Nanobody design against a YdhG-like domain-containing protein

Target, the YdhG-like domain-containing protein from Actinomycetes: MSEPETTPDTTPDTTTDTTPDAEAPGAPTTVDAYVHGFPDGPRQVLEQVHAALRRAVPGGEEKIRYGMPAIMFADRYGIHFAGWKKHVGLYPVGELDPDLEAEIAPHRAAKDTVQFFYKDPVPYDLIERVARALAARHRA
Starting nanobody, with residues numbered sequentially along the chain shown: QVQLQESGGGLVQAGGSLRLSCAASGSTVSDAFMTWYRQAPGKQREWVATMIPSGTTFYASSVEGRFTLSRDNAKNTVYLQMNSLKPEDTAVYYCNLVTDEGDYWGQGTQVTVSS

All structures and binding effects described here are computed predictions; none has been measured.

Round 1 puts phenylalanine in place of Pro53 in CDR2, and threonine in place of Glu101 and asparagine in place of Asp103 in CDR3. Swapped into the working design, which is still the starting nanobody, this set is predicted to impair binding to the target. Before the change, Pro53 packs against the target's Asp112, Asp103 lies against the target's Arg76, and Glu101 only just reaches that arginine. The model gives no pose for the variant that can be trusted, so its new contacts cannot be read. One plausible reason for the loss is that two negative charges near a positive target residue disappear together, but the Pro53 substitution could matter as much. The starting nanobody stays the working design.

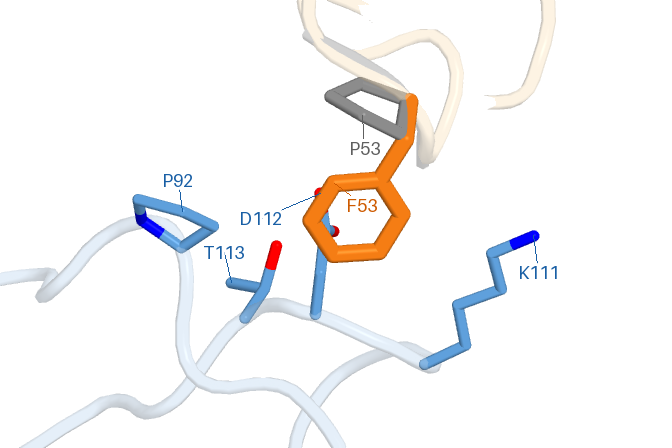
Phenylalanine in place of Pro53, laid onto the earlier design's pose near the target's Pro92, Lys111, Asp112 and Thr113, with the old side chain gray, the new one orange and the target's residues blue. Each close-up shows one of several predicted models, with close polar atoms joined by dashes; the discussion ignores those that don't recur across predictions.

Round 2 tries alanine in place of Thr50 and isoleucine in place of Pro53, both in CDR2, with asparagine in place of Gly102 in CDR3. The predicted binding outcome, with the working design as the comparison, is a loss. Thr50 starts out packed on the target's Tyr66 and Pro53 on Asp112, while Gly102 makes only a marginal approach to Arg76. Again the variant's pose is too uncertain to interpret. Alanine is smaller than threonine and may cover Tyr66 less well, though nothing here separates that effect from the other two substitutions. None of them is kept.

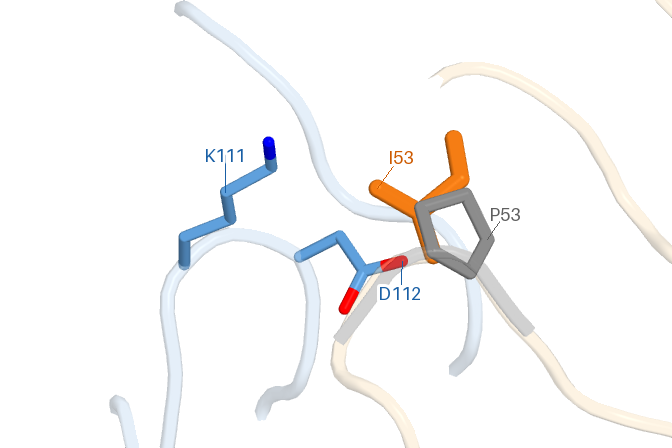
Isoleucine in place of Pro53, laid onto the earlier design's pose beside the target's Lys111 and Asp112.

Round 3 places aspartate in place of Phe33 in CDR1 and alanine in place of Thr50 in CDR2. For binding to the target, the pair is predicted to be harmful. Phe33 sits among the target's Tyr66, His80 and Pro92, and Thr50 also rests on Tyr66. No reliable pose comes back for the variant. Aspartate is small and charged, so it is likely a poor replacement for an aromatic ring in such surroundings. Since Thr50 changes too, the loss cannot be pinned on position 33 alone. The working design is unchanged.

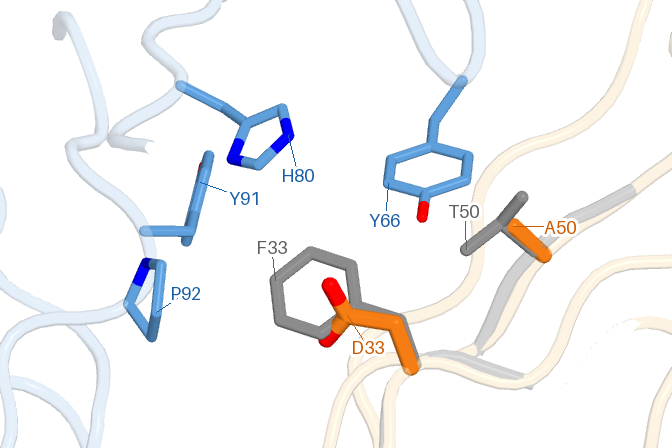
Aspartate in place of Phe33 and alanine in place of Thr50, laid onto the earlier design's pose, with the target's Tyr66, His80, Tyr91 and Pro92.

Round 4 introduces lysine in place of Thr56 and of Phe58 in CDR2, and aspartate in place of Val98 in CDR3. Once these are in the sequence, affinity is predicted to be higher. Thr56 scarcely meets the target's Thr113, whereas Lys56 packs on Trp84. Phe58 gives up its packing on Met68 and Tyr91, and Lys58 lies against Gly67 and Trp84 instead. Val98 has only loose contacts, but Asp98 forms salt bridges with the target's Arg65 and Arg76 and a hydrogen bond with Tyr66. The binder also shifts, and Asp100 loses its packing on Tyr77 and His138. An acid facing two arginines is a natural charge match and may drive much of the gain, though the three substitutions are not tested apart. All three carry forward.

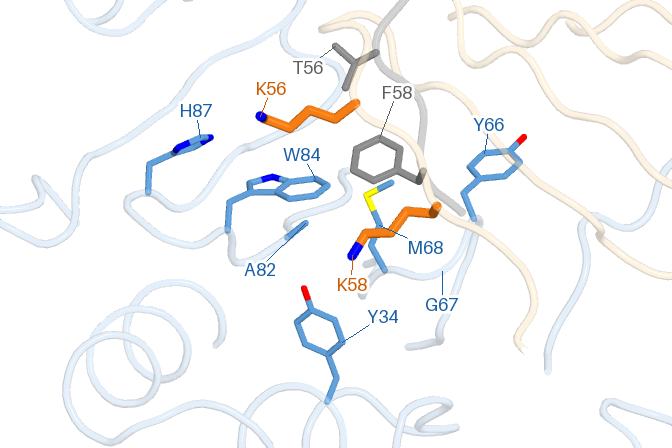
Lysine in place of Phe58 and of Thr56, with the target's Tyr34, Tyr66, Gly67, Met68, Ala82, Trp84 and His87.

Round 5 makes a single substitution, valine in place of Thr35 in CDR1. After it, the binder is predicted to show about the same affinity as the working design. Threonine and valine both pack on the target's Tyr66. Around them the pose moves: the side chain of Thr50 gains a hydrogen bond to the backbone of Tyr66, while Asp103 loses its salt bridge with Arg76. The two side chains are close in size, which probably explains why the exchange costs so little. Thr35 stays.

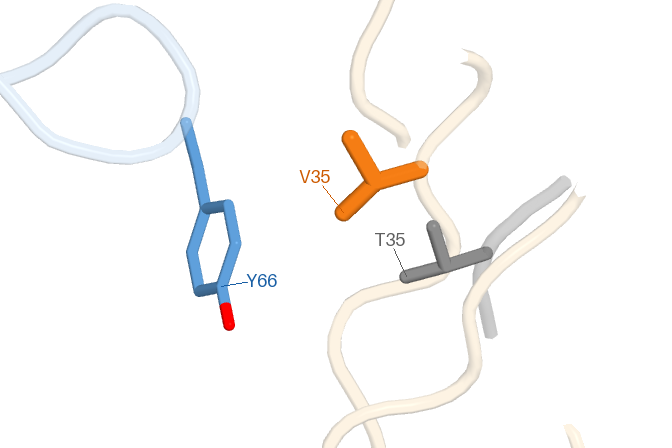
Valine in place of Thr35, beside the target's Tyr66.

Round 6 combines alanine in place of Thr57 in CDR2 with leucine in place of Asp98 and glutamate in place of Asp103 in CDR3. Here the set is predicted to keep binding roughly steady. Position 57 touches the target's Trp84 only lightly before and after. Leu98 still packs on Tyr66 but has none of Asp98's salt bridges to Arg65 and Arg76. Glu103, in turn, pairs with Arg65 and hydrogen-bonds to Tyr66, where Asp103 had paired with Arg76. The new acid contact may offset the one that is lost, but the pose is different overall, so this is tentative. The working design keeps its own residues.

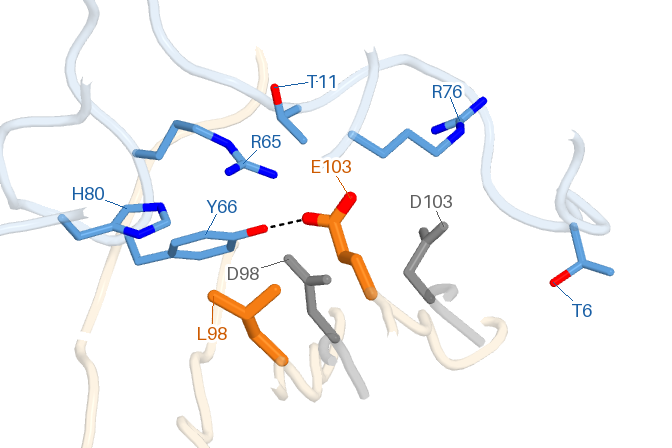
Glutamate in place of Asp103 and leucine in place of Asp98, with the target's Thr6, Thr11, Arg65, Tyr66, Arg76 and His80.

Round 7 brings in tyrosine in place of Asp31 and tryptophan in place of Phe33, both in CDR1, plus tyrosine in place of Ser54 in CDR2. Swapped into the working design, the trio is predicted to impair binding severely. Beforehand, Asp31 makes a salt bridge with the target's Lys111, Phe33 packs on Tyr66, His80, Tyr91 and Pro92, and Ser54 rests on Thr113. The variant yields no dependable pose. All three replacements are bulkier, so crowding is a reasonable suspicion, but which one matters most is unknown. None is adopted.

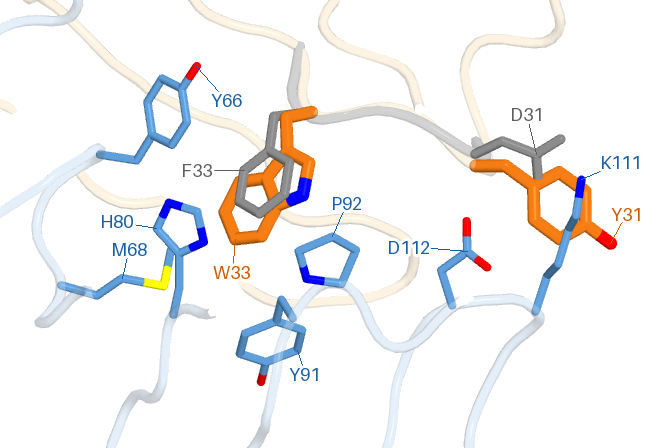
Tryptophan in place of Phe33 and tyrosine in place of Asp31, laid onto the earlier design's pose, with the target's Tyr66, Met68, His80, Tyr91, Pro92, Lys111 and Asp112.

Round 8 returns to position 35 with arginine in place of Thr35. The predicted binding outcome, against the working design, is a large loss. Threonine packs neatly on the target's Tyr66; with arginine, the model no longer settles on a credible arrangement. This substitution stands alone, so the loss belongs to it. Arginine is much longer than threonine and carries a charge, and the space that accepts valine probably cannot take it. Thr35 remains.

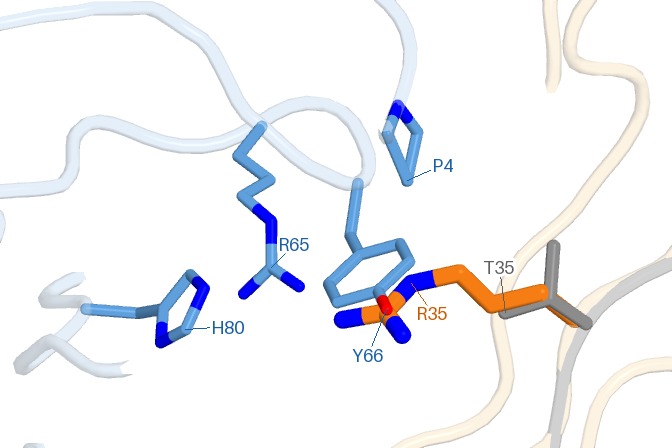
Arginine in place of Thr35, laid onto the earlier design's pose, with the target's Pro4, Arg65, Tyr66 and His80.

Round 9 sets glycine in place of Thr35 in CDR1 and of Asp98 in CDR3, with histidine in place of Asp103 in CDR3. For binding to the target, the combination is predicted to be strongly harmful. It replaces the threonine on the target's Tyr66, the aspartate that pairs with Arg65 and Arg76, and the second aspartate that pairs with Arg76. The resulting pose cannot be relied on. Losing both acids opposite the arginines is the likeliest cause, although glycine at position 35 may add to it. The working design stands.

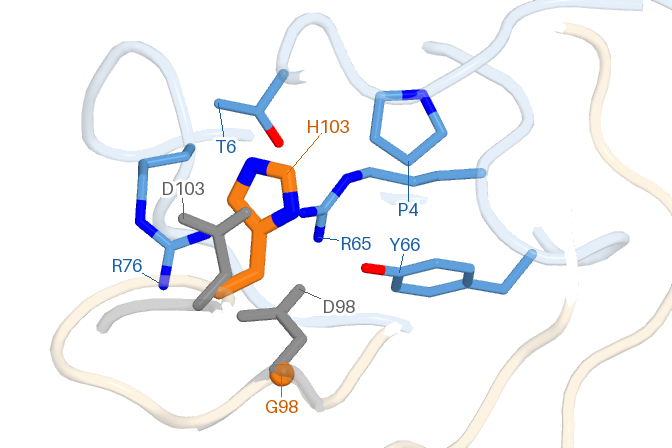
Histidine in place of Asp103 and glycine in place of Asp98, laid onto the earlier design's pose, with the target's Pro4, Thr6, Arg65, Tyr66 and Arg76.

Round 10 uses aspartate in place of Ser54 and arginine in place of Thr57 in CDR2, and leucine in place of Gly102 in CDR3. Once they are in the sequence, affinity is predicted to be higher. Asp54 keeps the packing on the target's Thr113 and adds a hydrogen bond to Tyr91. Arg57 moves from the edge of Trp84 to a faint contact with Asp17. Leu102 gives up the backbone hydrogen bond that Gly102 made to Arg76, while Ile52 gains packing on Met68. The new polar contact at Tyr91 may help, as may a positive charge near Asp17, but the round does not isolate either. All three join the working design.

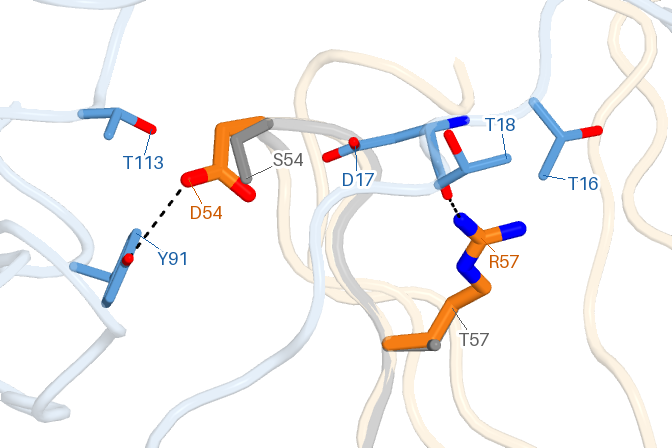
Arginine in place of Thr57 and aspartate in place of Ser54, with the old binder laid onto the new pose and the target's Thr16, Asp17, Thr18, Tyr91 and Thr113.

Round 11 tests leucine in place of Phe33 in CDR1, with aspartate in place of Pro53 and tyrosine in place of Arg57 in CDR2. After these, the binder is predicted to show a large loss in affinity relative to the working design. Leu33 keeps only the packing on the target's Tyr66, without Phe33's contacts to His80, Tyr91 and Pro92. Asp53 gains hydrogen bonds to Thr113 and to the backbone of Asp112, yet its negative charge sits close to that of Asp112. Tyr57 makes only passing contacts, and Asp54 loses its hydrogen bond to Tyr91. The smaller side chain at 33 and the like charges at 53 both fit the result, and their shares cannot be divided. The working design is kept as it was.

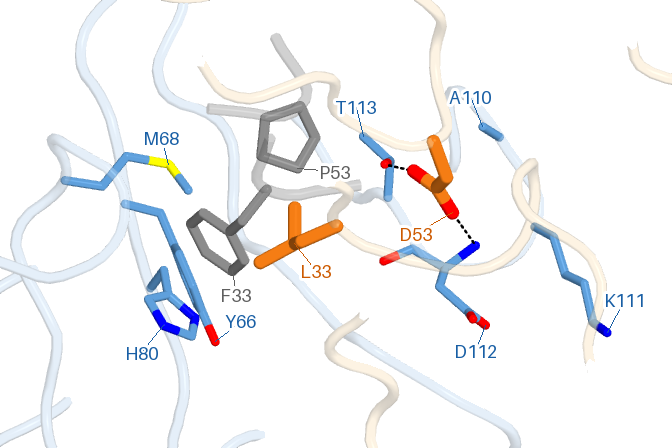
Leucine in place of Phe33 and aspartate in place of Pro53, with the target's Tyr66, Met68, His80, Ala110, Lys111, Asp112 and Thr113.

Round 12 changes one residue, proline in place of Asp31 in CDR1. Here the substitution is predicted to raise binding. Asp31 pairs with the target's Lys111; Pro31 gives up that salt bridge and packs on Lys111 and Asp112. With a shift in pose, Phe33 also reaches Met68, and the backbone of Glu101 hydrogen-bonds to Tyr77. Losing a salt bridge would not by itself suggest a gain, so the added packing may be what repays it. Pro31 carries forward.

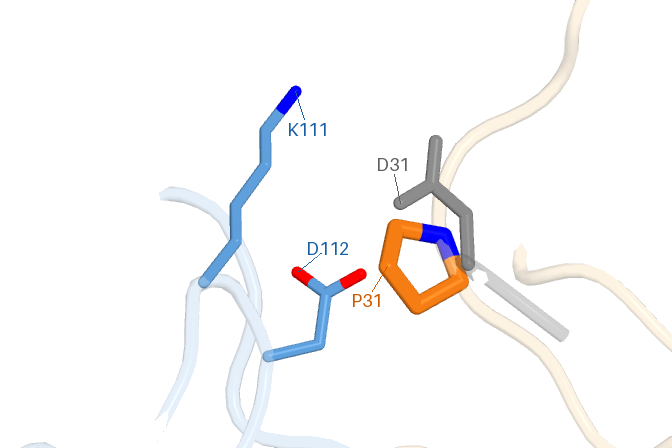
Proline in place of Asp31, with the old binder laid onto the new pose and the target's Lys111 and Asp112.

Round 13 puts serine in place of Asp54 in CDR2 and aspartate in place of Glu101 in CDR3. Swapped into the working design, the pair is predicted to boost binding. Ser54 loses the contacts with the target's Tyr91 but still packs on Thr113, now with a backbone hydrogen bond to it. Position 101 holds the same backbone hydrogen bonds to Arg76 and Tyr77 with either acid. Elsewhere, Ala32 packs on Pro92, Pro53 packs on Asp112, and Asp100 forms a salt bridge with Arg137. These surrounding gains, rather than the exchanged side chains themselves, may account for the improvement. Both substitutions are kept, which returns position 54 to its starting residue.

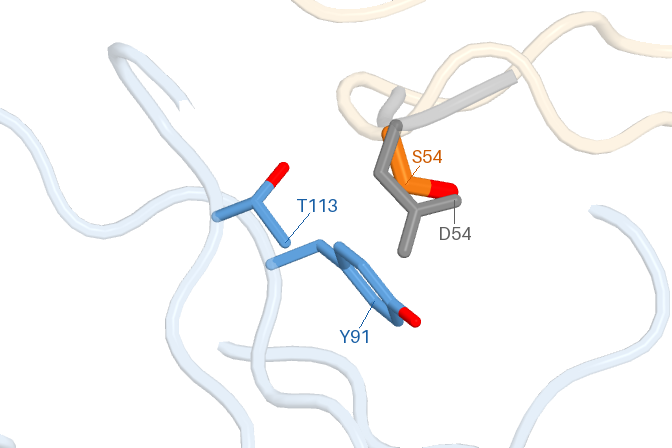
Serine in place of Asp54, with the target's Tyr91 and Thr113.

Round 14 swaps in asparagine in place of Thr50 in CDR2 and of Asp98 in CDR3. The predicted binding outcome, with the working design as the comparison, is a large loss. Thr50 had packed on the target's Tyr66, and Asp98 had bridged to Arg65 and Arg76 while hydrogen-bonding to Tyr66. The model cannot place the variant with any assurance. Asparagine is close to aspartate in size but has no charge, so weaker attraction to the arginines is a likely factor, alongside an unknown share from position 50. Neither substitution is kept.

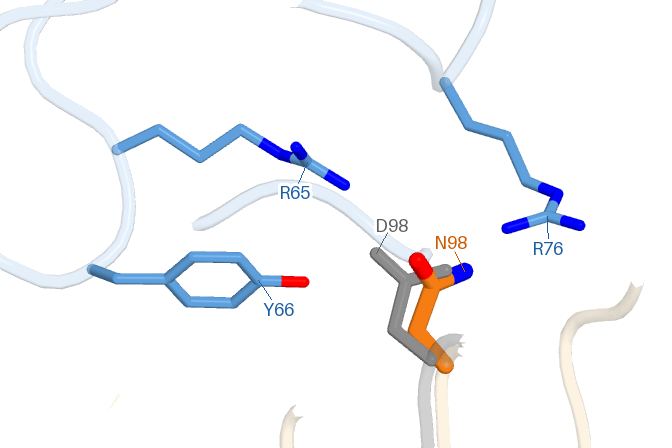
Asparagine in place of Asp98, laid onto the earlier design's pose, with the target's Arg65, Tyr66 and Arg76.

Round 15 places methionine in place of Lys58 in CDR2, with leucine in place of Asp100 and serine in place of Leu102 in CDR3. For binding to the target, the set is predicted to be beneficial. Lys58 packs on the target's Trp84, and Met58 covers both Trp84 and Met68. Leu100 gives up Asp100's contacts with Arg137 and His138 but packs on Pro92, while position 102 stays marginal. The side chains of Tyr37, Trp47 and Thr50 now hydrogen-bond to the backbone of Tyr66, although Asp98 keeps its salt bridge only with Arg76. Nonpolar side chains against Met68 and Pro92 are a sensible match, but the credit remains shared. All three enter the working design.

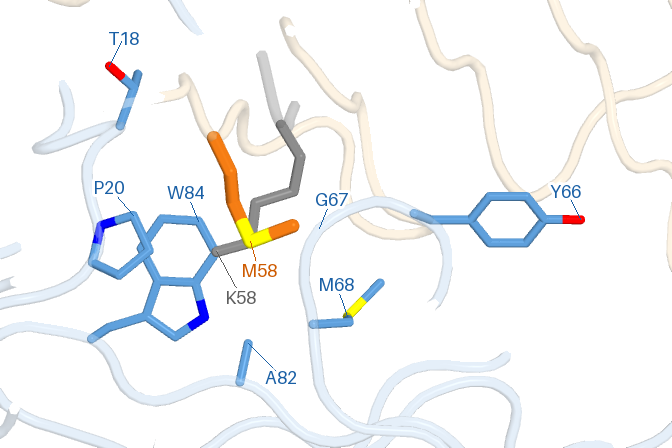
Methionine in place of Lys58, with the target's Thr18, Pro20, Tyr66, Gly67, Met68, Ala82 and Trp84.

Round 16 tests leucine in place of Asp98 in CDR3 by itself. Once it is in the sequence, affinity is predicted to be lower. Leu98 still packs on the target's Tyr66 but lacks the hydrogen bond to that residue and the salt bridge with Arg76. The pose shifts as well, and Phe33 loses its packing on Pro92 while Ser54 loses Thr113. Because nothing else changes, the loss can be assigned to this position, most likely through the missing negative charge. Asp98 stays.

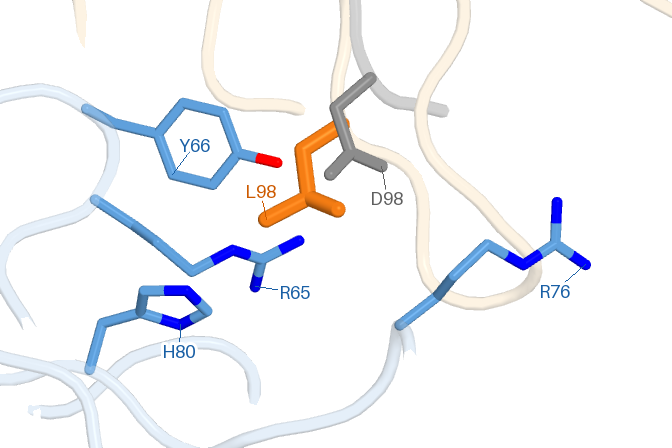
Leucine in place of Asp98, with the target's Arg65, Tyr66, Arg76 and His80.

Round 17 combines threonine in place of Lys56 and tyrosine in place of Met58 in CDR2 with asparagine in place of Asp103 in CDR3. After these, the binder is predicted to show a large loss in affinity relative to the working design. Lys56 and Met58 both pack on the target's Trp84, Met58 also covers Met68, and Asp103 holds a salt bridge with Arg76. The variant has no pose firm enough to compare. Asparagine cannot supply the charge that pairs with Arg76, which may contribute, but the CDR2 substitutions could weigh just as heavily. The working design is left alone.

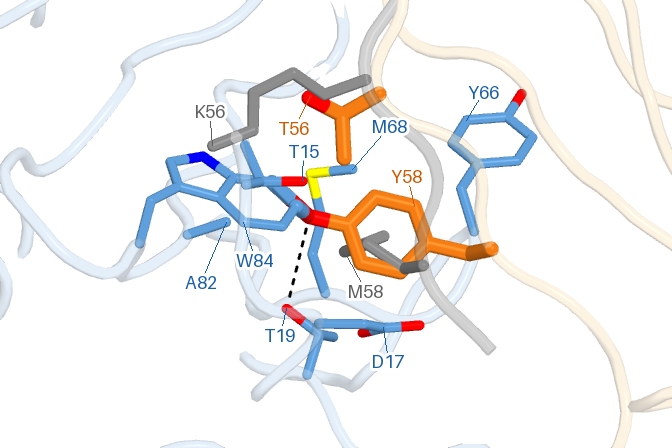
Tyrosine in place of Met58 and threonine in place of Lys56, with the target's Thr15, Asp17, Thr19, Tyr66, Met68, Ala82 and Trp84.

The best design overall is therefore the one built up through round 15, and it is predicted to bind far better than the starting nanobody. It differs from the start by Pro31, Lys56, Arg57, Met58, Asp98, Leu100, Asp101 and Ser102.

Final nanobody: QVQLQESGGGLVQAGGSLRLSCAASGSTVSPAFMTWYRQAPGKQREWVATMIPSGKRMYASSVEGRFTLSRDNAKNTVYLQMNSLKPEDTAVYYCNLDTLDSDYWGQGTQVTVSS

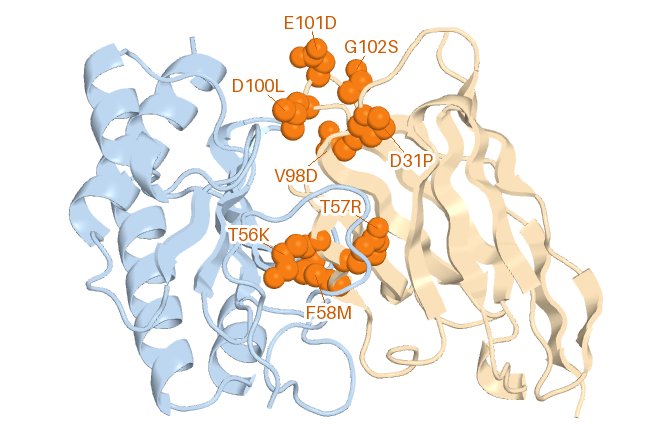
The whole final complex, with the target pale blue, the binder pale orange and the side chains that differ from the start shown as orange spheres.

What this target wants, as far as the predictions go, is an aromatic and nonpolar center with negative charge beside it. The center is the target's Tyr66, Met68, His80, Trp84, Tyr91 and Pro92. The binder's Phe33 fills the middle of it, and every set that replaces it, with aspartate, tryptophan or leucine, is predicted to do worse, though never in isolation. Position 35 favors a small side chain against Tyr66: valine alone is neutral and arginine alone is very costly. Thr50 is also best left in place, since alanine and asparagine appear only in losing sets.

Facing the target's Arg65 and Arg76, the predictions favor acids. Asp98 has the clearest support, because leucine there is worse when tested alone, and glycine and asparagine both appear in heavy losses. At position 103, aspartate or glutamate seems suitable, while asparagine and histidine occur only in losing combinations.

Around Trp84, Lys56 and Met58 are the favored pair, with Met58 also covering Met68, but both arrived with other changes. Leu100 against Pro92 has the same caveat. Near the target's Lys111, Asp112 and Thr113, Pro31 is supported by a test of its own. Pro53 is worth keeping, as phenylalanine, isoleucine and aspartate all come with losses, and aspartate adds a like charge near Asp112. Position 54 accepts serine or aspartate in improving sets, while tyrosine appears in a poor one. The predictions say least about positions 57 and 102, whose side chains make little steady contact. Overall, they favor keeping the aromatic center filled and the acids opposite the arginines, and avoiding bulk or charge at position 35.